Target: DNA-directed DNA polymerase from the Patescibacteria group, possibly a single domain of it.

Target sequence: MIYLFHGDALKSSRNNLFELKKKHIDIREINGDKLLPKDLESTLGTESLFGNETILIENLFSRLRSKDKDACIELLKNYKGTRDILIWEKKALTKLTTNKLPKDWVVKESKPPALLFNFLDAISPGNLKIALNILANLRSTVDDGLIFIMLSRHISTLIQVKTATSLKLPPWQIGKLKSQASGWESGQLLHFYDSLYEIDKKIKTGNTKLDLGSQLDILLLQVLG

Starting binder sequence: MEEFEKFSDEAYLEFFEQLAEILESGNEILRDNKWLRRIARRVFPDEEDFEKFIKAFKEELKR

Structure prediction before any mutation:
Amino acid sequence: MIYLFHGDALKSSRNNLFELKKKHIDIREINGDKLLPKDLESTLGTESLFGNETILIENLFSRLRSKDKDACIELLKNYKGTRDILIWEKKALTKLTTNKLPKDWVVKESKPPALLFNFLDAISPGNLKIALNILANLRSTVDDGLIFIMLSRHISTLIQVKTATSLKLPPWQIGKLKSQASGWESGQLLHFYDSLYEIDKKIKTGNTKLDLGSQLDILLLQVLG
Amino acid sequence: MEEFEKFSDEAYLEFFEQLAEILESGNEILRDNKWLRRIARRVFPDEEDFEKFIKAFKEELKR
């Protein structure tokens, strides 16, 4: 059986993978990012002393497009063995990609919960207590990395709506975004976005002793208070 | 600020300074004990460190 775990909710997709890994004794982990078809073909043909080992491939579909990527995917589509193959991807795959997969694959997408979008909708000046309460509940199921990425995208979208940039979204969604953006001055949104960029930079360069979640809390106090 | 000078941990100092700046900006949320403790708990999971920070920051609130 071939299992594919993907989606933007990384904590959820890793938990699904972890629960399945518990059911297997021998797991060979392979980095799919630079995996060669020759090496994958050899691995799929290898037999263990006590039966077939389970194979875990990470980030094969997420790697840059190449003939080697395509060949590896075709090897997996044509796999006729009895061994379980686990595939984990760090991001959501497109429907175009997943619709081309064999129907006998078990494909599980981990999507952000509705509560994350409620949090994003609460991001308005003076709405600090509501936003922090939603955030506290959200953190029981969503990692701060996903929250940070989605917040950054949302602030960018609010800036685009406020500057009359064309967006390929339904009119009802644009109207909702325009209503939220009207509570912000353009300078406030630009400062918010710049602050998110600086948090990312500080984390990646080691220029802070506070983790991402603590930096987010401080930023929300500053911009929503 | 004497309690502030007793902190040897760079994380303590960084967090304290950032929250103090929020107070100086006129934001009143940190005067609410529930919110102050909620935010600090994330930074200081150890009970002794947490209570030391809360006591030190409450002295800053009195300024």

All structures and binding changes here are computed predictions, unconfirmed by measurement.

## Mutant 1

Q: Do Q18R, L30I and R42N reduce affinity relative to the template (the best design so far, initially the starting binder)?

A: Yes, predicted affinity decreases. The mutant has no reliable pose. In the template's second helix, Arg42 forms salt bridges with the target's Asp144 and Asp211, which short, neutral asparagine cannot do. The binder's Gln18 lies against target Ile218 and its Leu30 grazes Leu221, so those substitutions may also contribute.

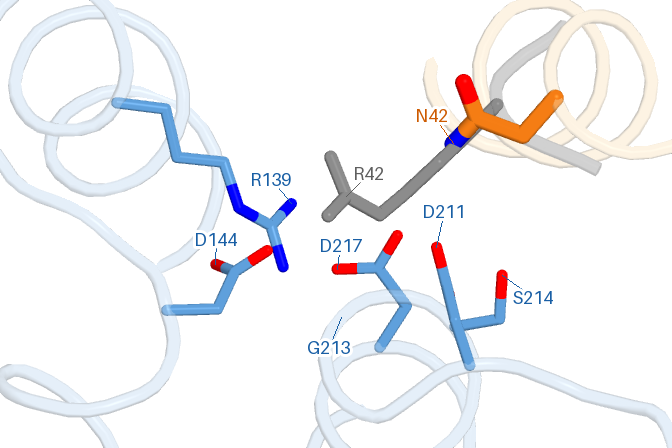
R42N overlaid on the template's pose near Arg139, Asp144 and Asp211, with the old side chain gray, the new one orange and target residues blue. Dashes in these pictures mark polar contacts in a single prediction; only those that persist from model to model count as bonds in the text.

## Mutant 2

Q: If the template acquired F15L and I29L, which way would binding move?

A: Upward, the prediction says. In the binder's first helix, Leu15 keeps phenylalanine's contacts with target Leu210 and Ile218. In the following loop, Leu29 still meets target Leu128 and Lys129 and adds Leu221, perhaps because leucine branches farther from the backbone. Both substitutions carry forward.

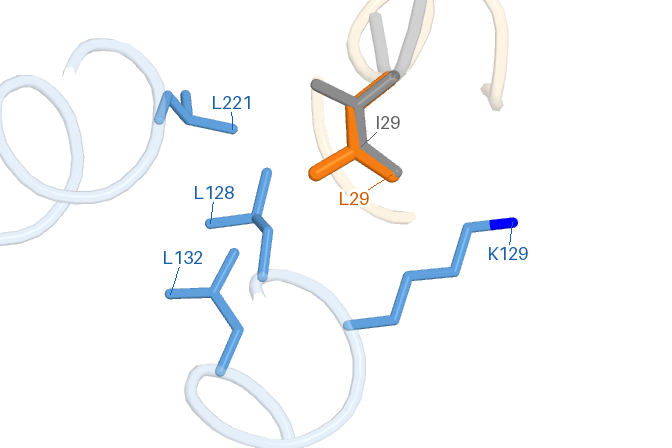
I29L beside target Leu128, Lys129 and Leu221.

## Mutant 3

Q: In which direction do F7A, E10Q, N27F and R42I push binding?

A: Sharply downward, by prediction. No trustworthy pose emerges. In the template, Phe7 and Glu10 rest against target Lys209, and the loop's Asn27 hydrogen-bonds to the backbone of target Leu221. The substitutions remove an aromatic ring, that hydrogen-bonding side chain and the charges behind the Glu10 and Arg42 salt bridges. Any of these losses could matter.

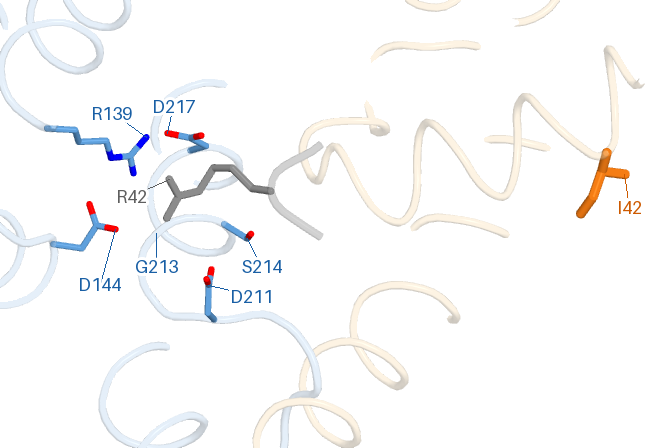
R42I overlaid on the template's pose near target Asp144 and Asp211.

## Mutant 4

Q: Do Q18N, N27L, R38I and V43L raise, lower or preserve binding?

A: They lower predicted binding greatly. The complex cannot be modelled with confidence. Binder side chains 27 and 38 can no longer hydrogen-bond to the backbone of target Leu221 and Leu132. Asn18 has less reach toward target Ile218, and Leu43 adds bulk where valine met Leu210. Their effects cannot be separated.

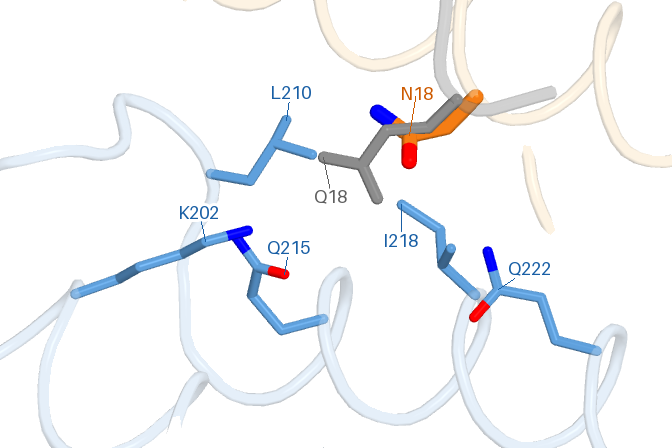
Q18N near target Gln215, Ile218 and Gln222.

## Mutant 5

Q: True or false: A11F, N27F and R42Q change binding very little.

A: False; predicted binding deteriorates badly. No dependable pose remains. The binder's Ala11 only brushes target Lys209 and Leu210, but there may be no room for a ring there. The mutant also gives up the polar side chain at 27 and the positive charge at 42.

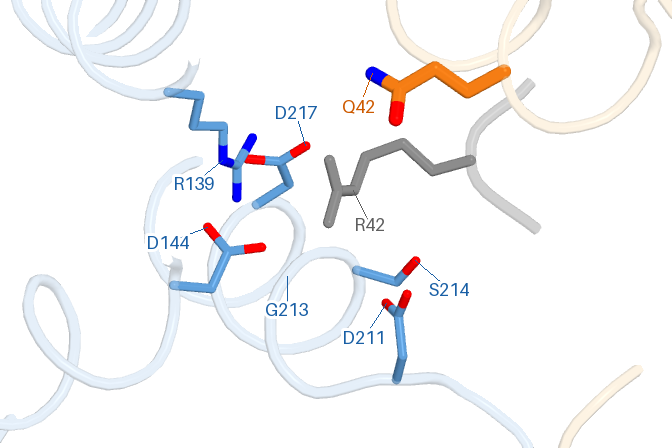
R42Q overlaid on the template's pose near target Asp144 and Asp211.

## Mutant 6

Q: I'm curious: do A11M and I39L leave the target bound more firmly?

A: No, far less firmly in the model. The pose is uncertain even though both substitutions keep nonpolar side chains. Methionine may crowd the space beside target Lys209 and Leu210, or leucine may fit against target Leu221 less well than the second helix's Ile39 does.

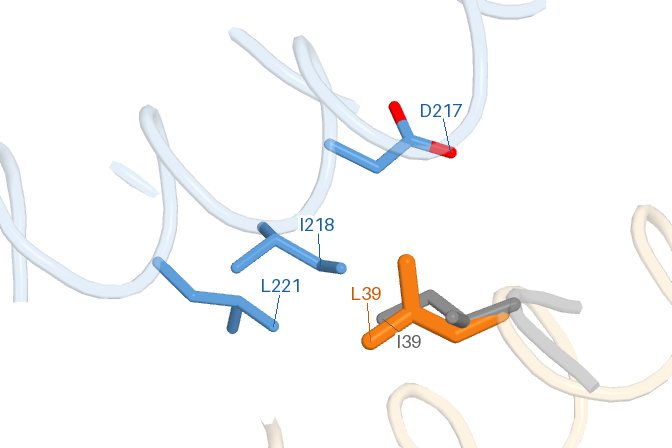
I39L beside target Asp217, Ile218 and Leu221.

## Mutant 7

Q: Do E10Q, A11L, L19M and R42K reduce affinity?

A: Yes, computed affinity decreases. The mutant lacks a convincing pose. Lys42 keeps the charge but not arginine's broad, forked tip, which can engage several carboxylates. Gln10 cannot form a salt bridge with target Lys209, position 11 grows again, and Met19 replaces a leucine that skims target Ile218. No single cause is isolated.

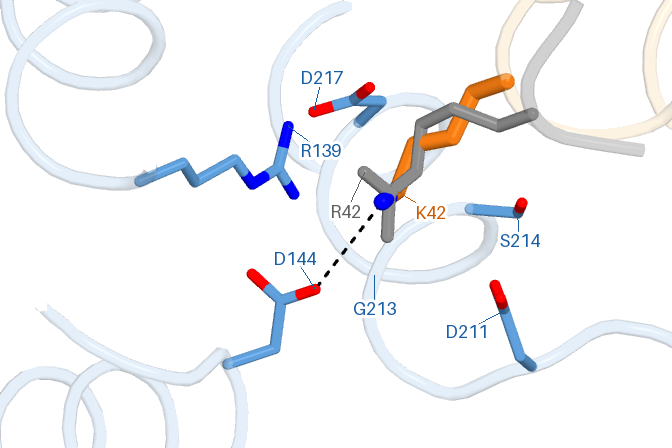
R42K near target Asp144, Asp211 and Asp217.

## Mutant 8

Q: Suppose the template gains F7N, E14T and R38M: where does binding go?

A: Downward, most likely, as modelled. No pose can be trusted. The first helix's Glu14 hydrogen-bonds to target Thr208 and the backbone of Lys209, and threonine may be too short to do so. The binder also loses Phe7's ring beside target Lys209 and Arg38's ability to hydrogen-bond to the Leu132 backbone.

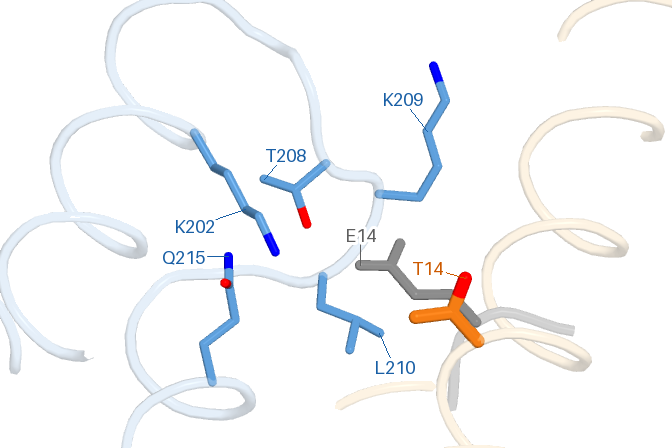
E14T near target Thr208, Lys209 and Leu210.

## Mutant 9

Q: Which way do F4M, Q18E and E21A push binding?

A: Upward, by prediction. All three lie in the first helix, but only position 18 consistently touches the target, with glutamate resting on Ile218 as glutamine did. Target Ile218 gains contact with binder Ile22 and loses it with Leu15. These exchanges do not clearly explain the improvement. All three substitutions join the template.

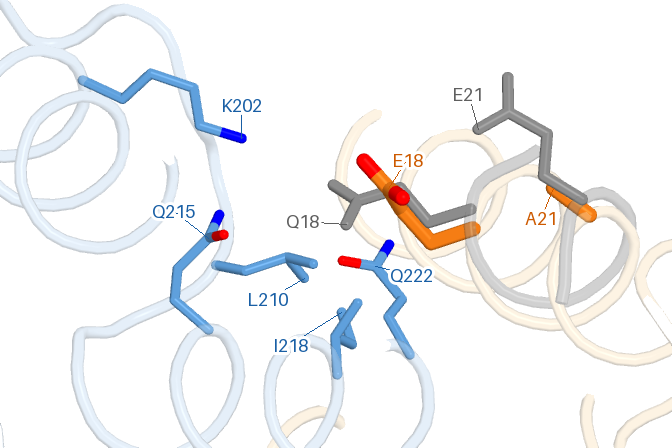
Q18E and E21A, with target Gln215, Ile218 and Gln222.

## Mutant 10

Q: Would L13K and R38M raise, lower or preserve binding?

A: They raise predicted binding. Position 13 has no lasting target contact, and Met38 only grazes target Ala136, where arginine had been packing. Meanwhile, binder Lys34 gains a hydrogen bond to target Asn133, possibly helping, and Arg42 adds contact with Ser214 but loses its Asp211 salt bridge. Both substitutions are kept, suggesting that R38M alone does not explain mutant 8's decline.

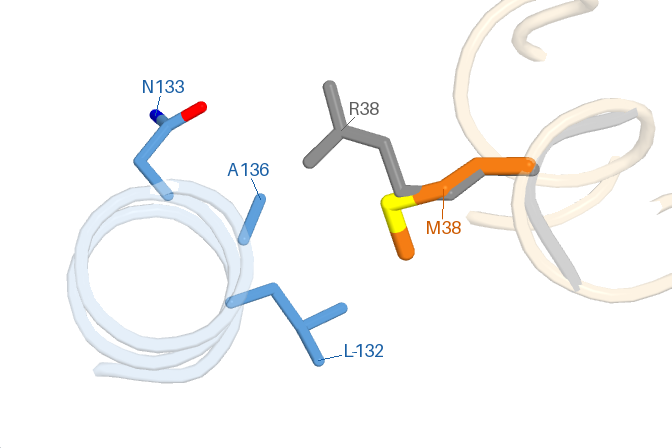
R38M near target Leu132, Asn133 and Ala136.

## Mutant 11

Q: True or false: E10Q, L29A and W35Y make little difference to binding.

A: True, according to the prediction. Gln10 replaces the salt bridge to target Lys209 with a hydrogen bond. Ala29 loses most of leucine's packing, but in the second helix Tyr35 trades tryptophan's contacts with target Lys129 and Asn133 for Leu128 and Leu221, while keeping Leu132. Tyrosine may thus cover the surface that Leu29 vacates. The template stays unchanged.

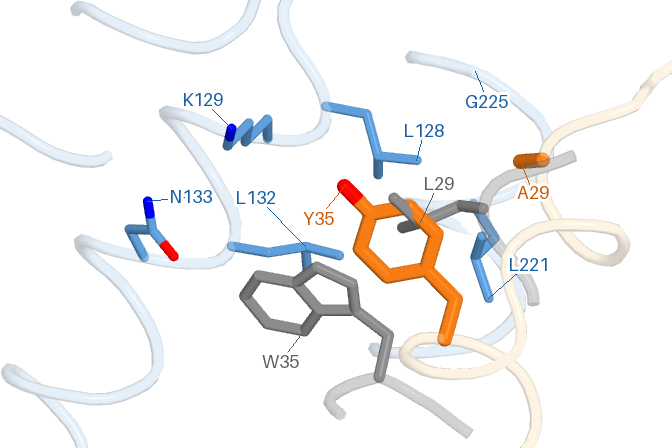
W35Y and L29A beside target Leu128, Leu132 and Leu221.

## Mutant 12

Q: Do I22V and E60K give a firmer hold on the target?

A: No, the modelled hold is about as firm. Late in the first helix, the smaller Val22 keeps target Leu221 but loses Ile218 and Gln222. Position 60, in the third helix, has no regular target contact. The lost packing seems tolerable in this pairing, but neither substitution is adopted.

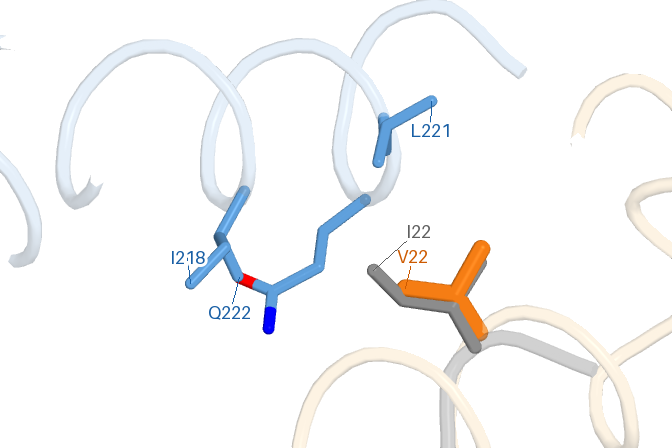
I22V beside target Ile218, Leu221 and Gln222.

## Mutant 13

Q: Do Y12F, E17D, E48R and E60R reduce affinity?

A: No, predicted affinity increases. None of these first- and third-helix positions steadily touches the target, and binder Trp35 actually loses contact with target Lys129. The contacts do not explain the gain; the binder's overall charge or fold stability might. This mutant becomes the template.

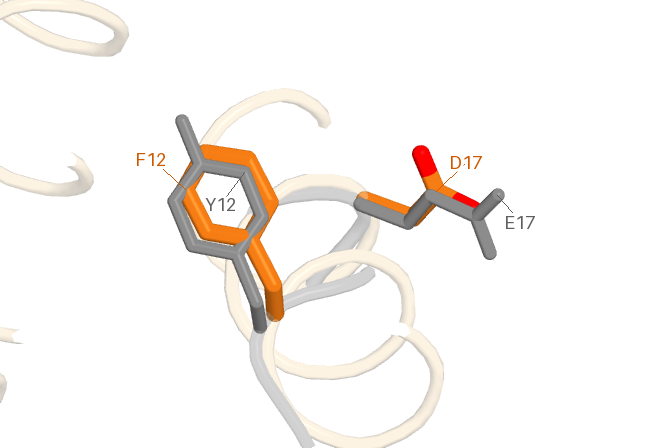
Y12F and E17D, with no target residue close enough to draw.

## Mutant 14

Q: If the template took on E18W, N27Q and R42E, how would binding move?

A: Downward, the model suggests. Trp18 keeps the template's contacts with target Ile218 and Gln222 and adds Ile199, Leu210 and Gln215. Gln27 retains the hydrogen bond to the target's Leu221 backbone. However, Glu42 loses arginine's salt bridges, by now with target Asp144 and Asp217, and puts a negative charge beside Asp217. That reversal plausibly outweighs the added packing.

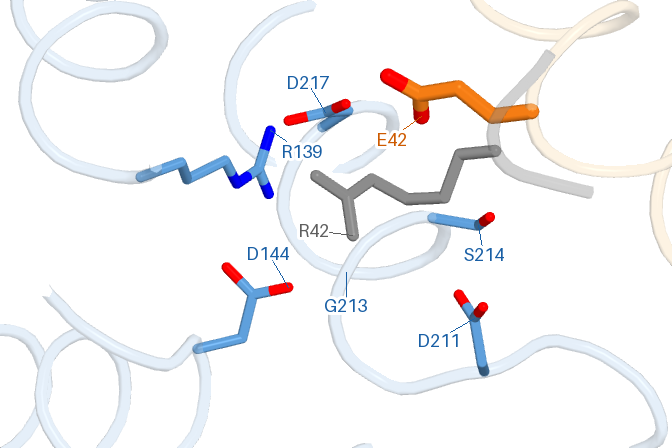
R42E near target Arg139, Asp144 and Asp217.

## Mutant 15

Q: In which direction do E24A and K58R push binding?

A: Downward, as computed. Neither position, in the first and third helices respectively, holds a steady target contact. Elsewhere, binder Ile22 loses target Ile218, Trp35 exchanges Asn133 for Lys129, and Arg42 loses Arg139 but regains its Asp211 salt bridge. These mixed shifts offer no clear explanation.

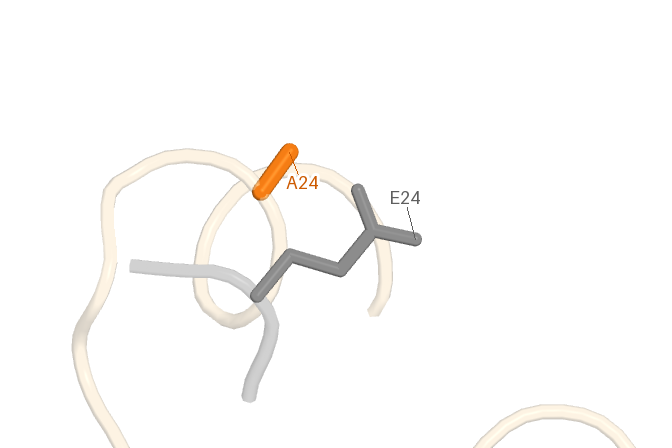
E24A, with no target residue near enough to show.

## Mutant 16

Q: Do D9K and N33D raise, lower or preserve binding?

A: They roughly preserve predicted binding. Both alter charge, in the first and second helices respectively, but neither position maintains contact with the target. The interface contacts stay the same, as does the template.

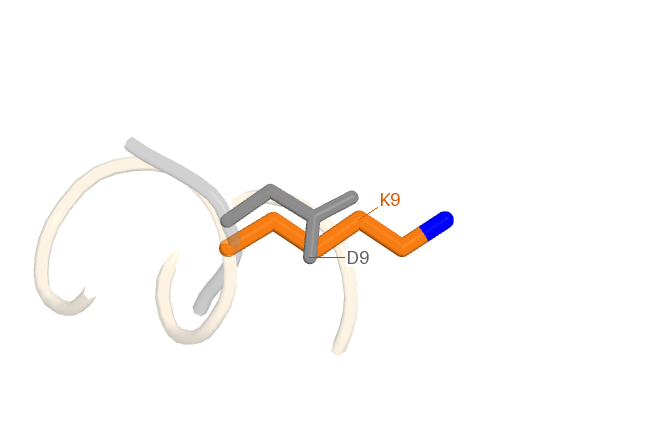
D9K, with no target residue within drawing range.

## Mutant 17

Q: True or false: F7E, I22F, I39H and R42P barely change binding.

A: False; predicted binding falls steeply. No reliable pose is found. Proline removes Arg42's charge and may distort the second helix. The mutant also loses the ring beside target Lys209, enlarges residue 22 against Ile218, Leu221 and Gln222, and puts polar histidine where Ile39 now packs against target Asp217. Several of these could contribute.

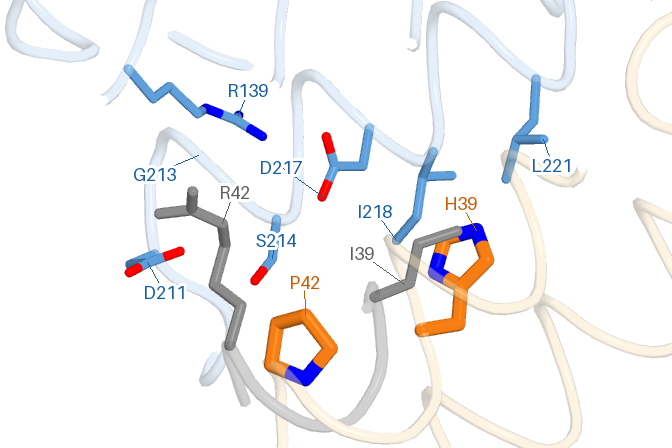
R42P and I39H overlaid on the template's pose near target Arg139, Asp217 and Leu221.

## Mutant 18

Q: Finally, do L19N, L29V and R42Q leave the target bound more firmly?

A: No, much less firmly by prediction. The placement is again uncertain. Asn19 brings a polar group near target Ile218 and Leu221, and Gln42 cannot form salt bridges. Val29 has less reach toward target Leu128 and Leu221, although mutant 11 tolerates an even smaller residue there alongside Tyr35.

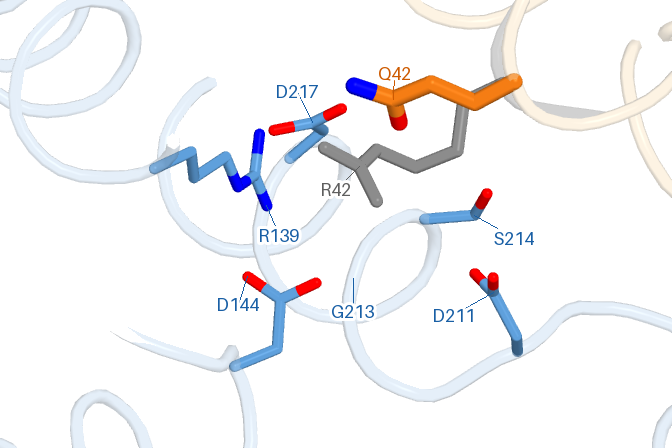
R42Q overlaid on the template's pose near target Asp144 and Asp217.

## The resulting design

The best design is mutant 13, carrying F4M, Y12F, L13K, F15L, E17D, Q18E, E21A, I29L, R38M, E48R and E60R. Its interface is modelled with confidence, and its predicted binding is far better than the starting binder's.

Final sequence: MEEMEKFSDEAFKELFDELAAILESGNELLRDNKWLRMIARRVFPDERDFEKFIKAFKERLKR

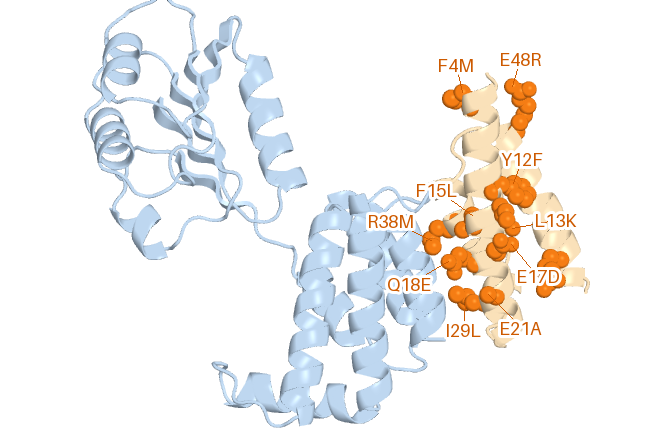
The final complex, with the target pale blue, the binder pale orange and side chains that differ from the start as orange spheres.

## What this target wants

The predictions favor nonpolar side chains over the target's hydrophobic surface. Binder Leu15 and Val43 meet Leu210, Ile22 meets Ile218 and Leu221, Leu29 meets Leu128 and Leu221, and Trp35 meets Leu132. There is some latitude: Val22, or Ala29 with Tyr35, appears in mutants with little predicted change.

They also favor polar partners around that surface. Binder Glu14 hydrogen-bonds to the target's Thr208 and Lys209 backbone, Glu18 to Gln222, Asn27 to the Leu221 backbone and Lys34 to Asn133. Target Lys209 takes an aromatic ring at binder position 7 and glutamate at 10, where glutamine can also serve.

Arginine is the favored residue at 42, facing the target's Asp144 and Asp217 despite the nearby positive Arg139. Every mutant that replaces it fares worse, even with lysine. The predictions likewise disfavor enlarging Ala11, replacing Ile39, losing Phe7's ring or making position 27 nonpolar. Each of these comes with other substitutions, so the warnings are inferences from recurring patterns. Positions outside the interface can also move predicted binding either way, for reasons the contacts do not reveal.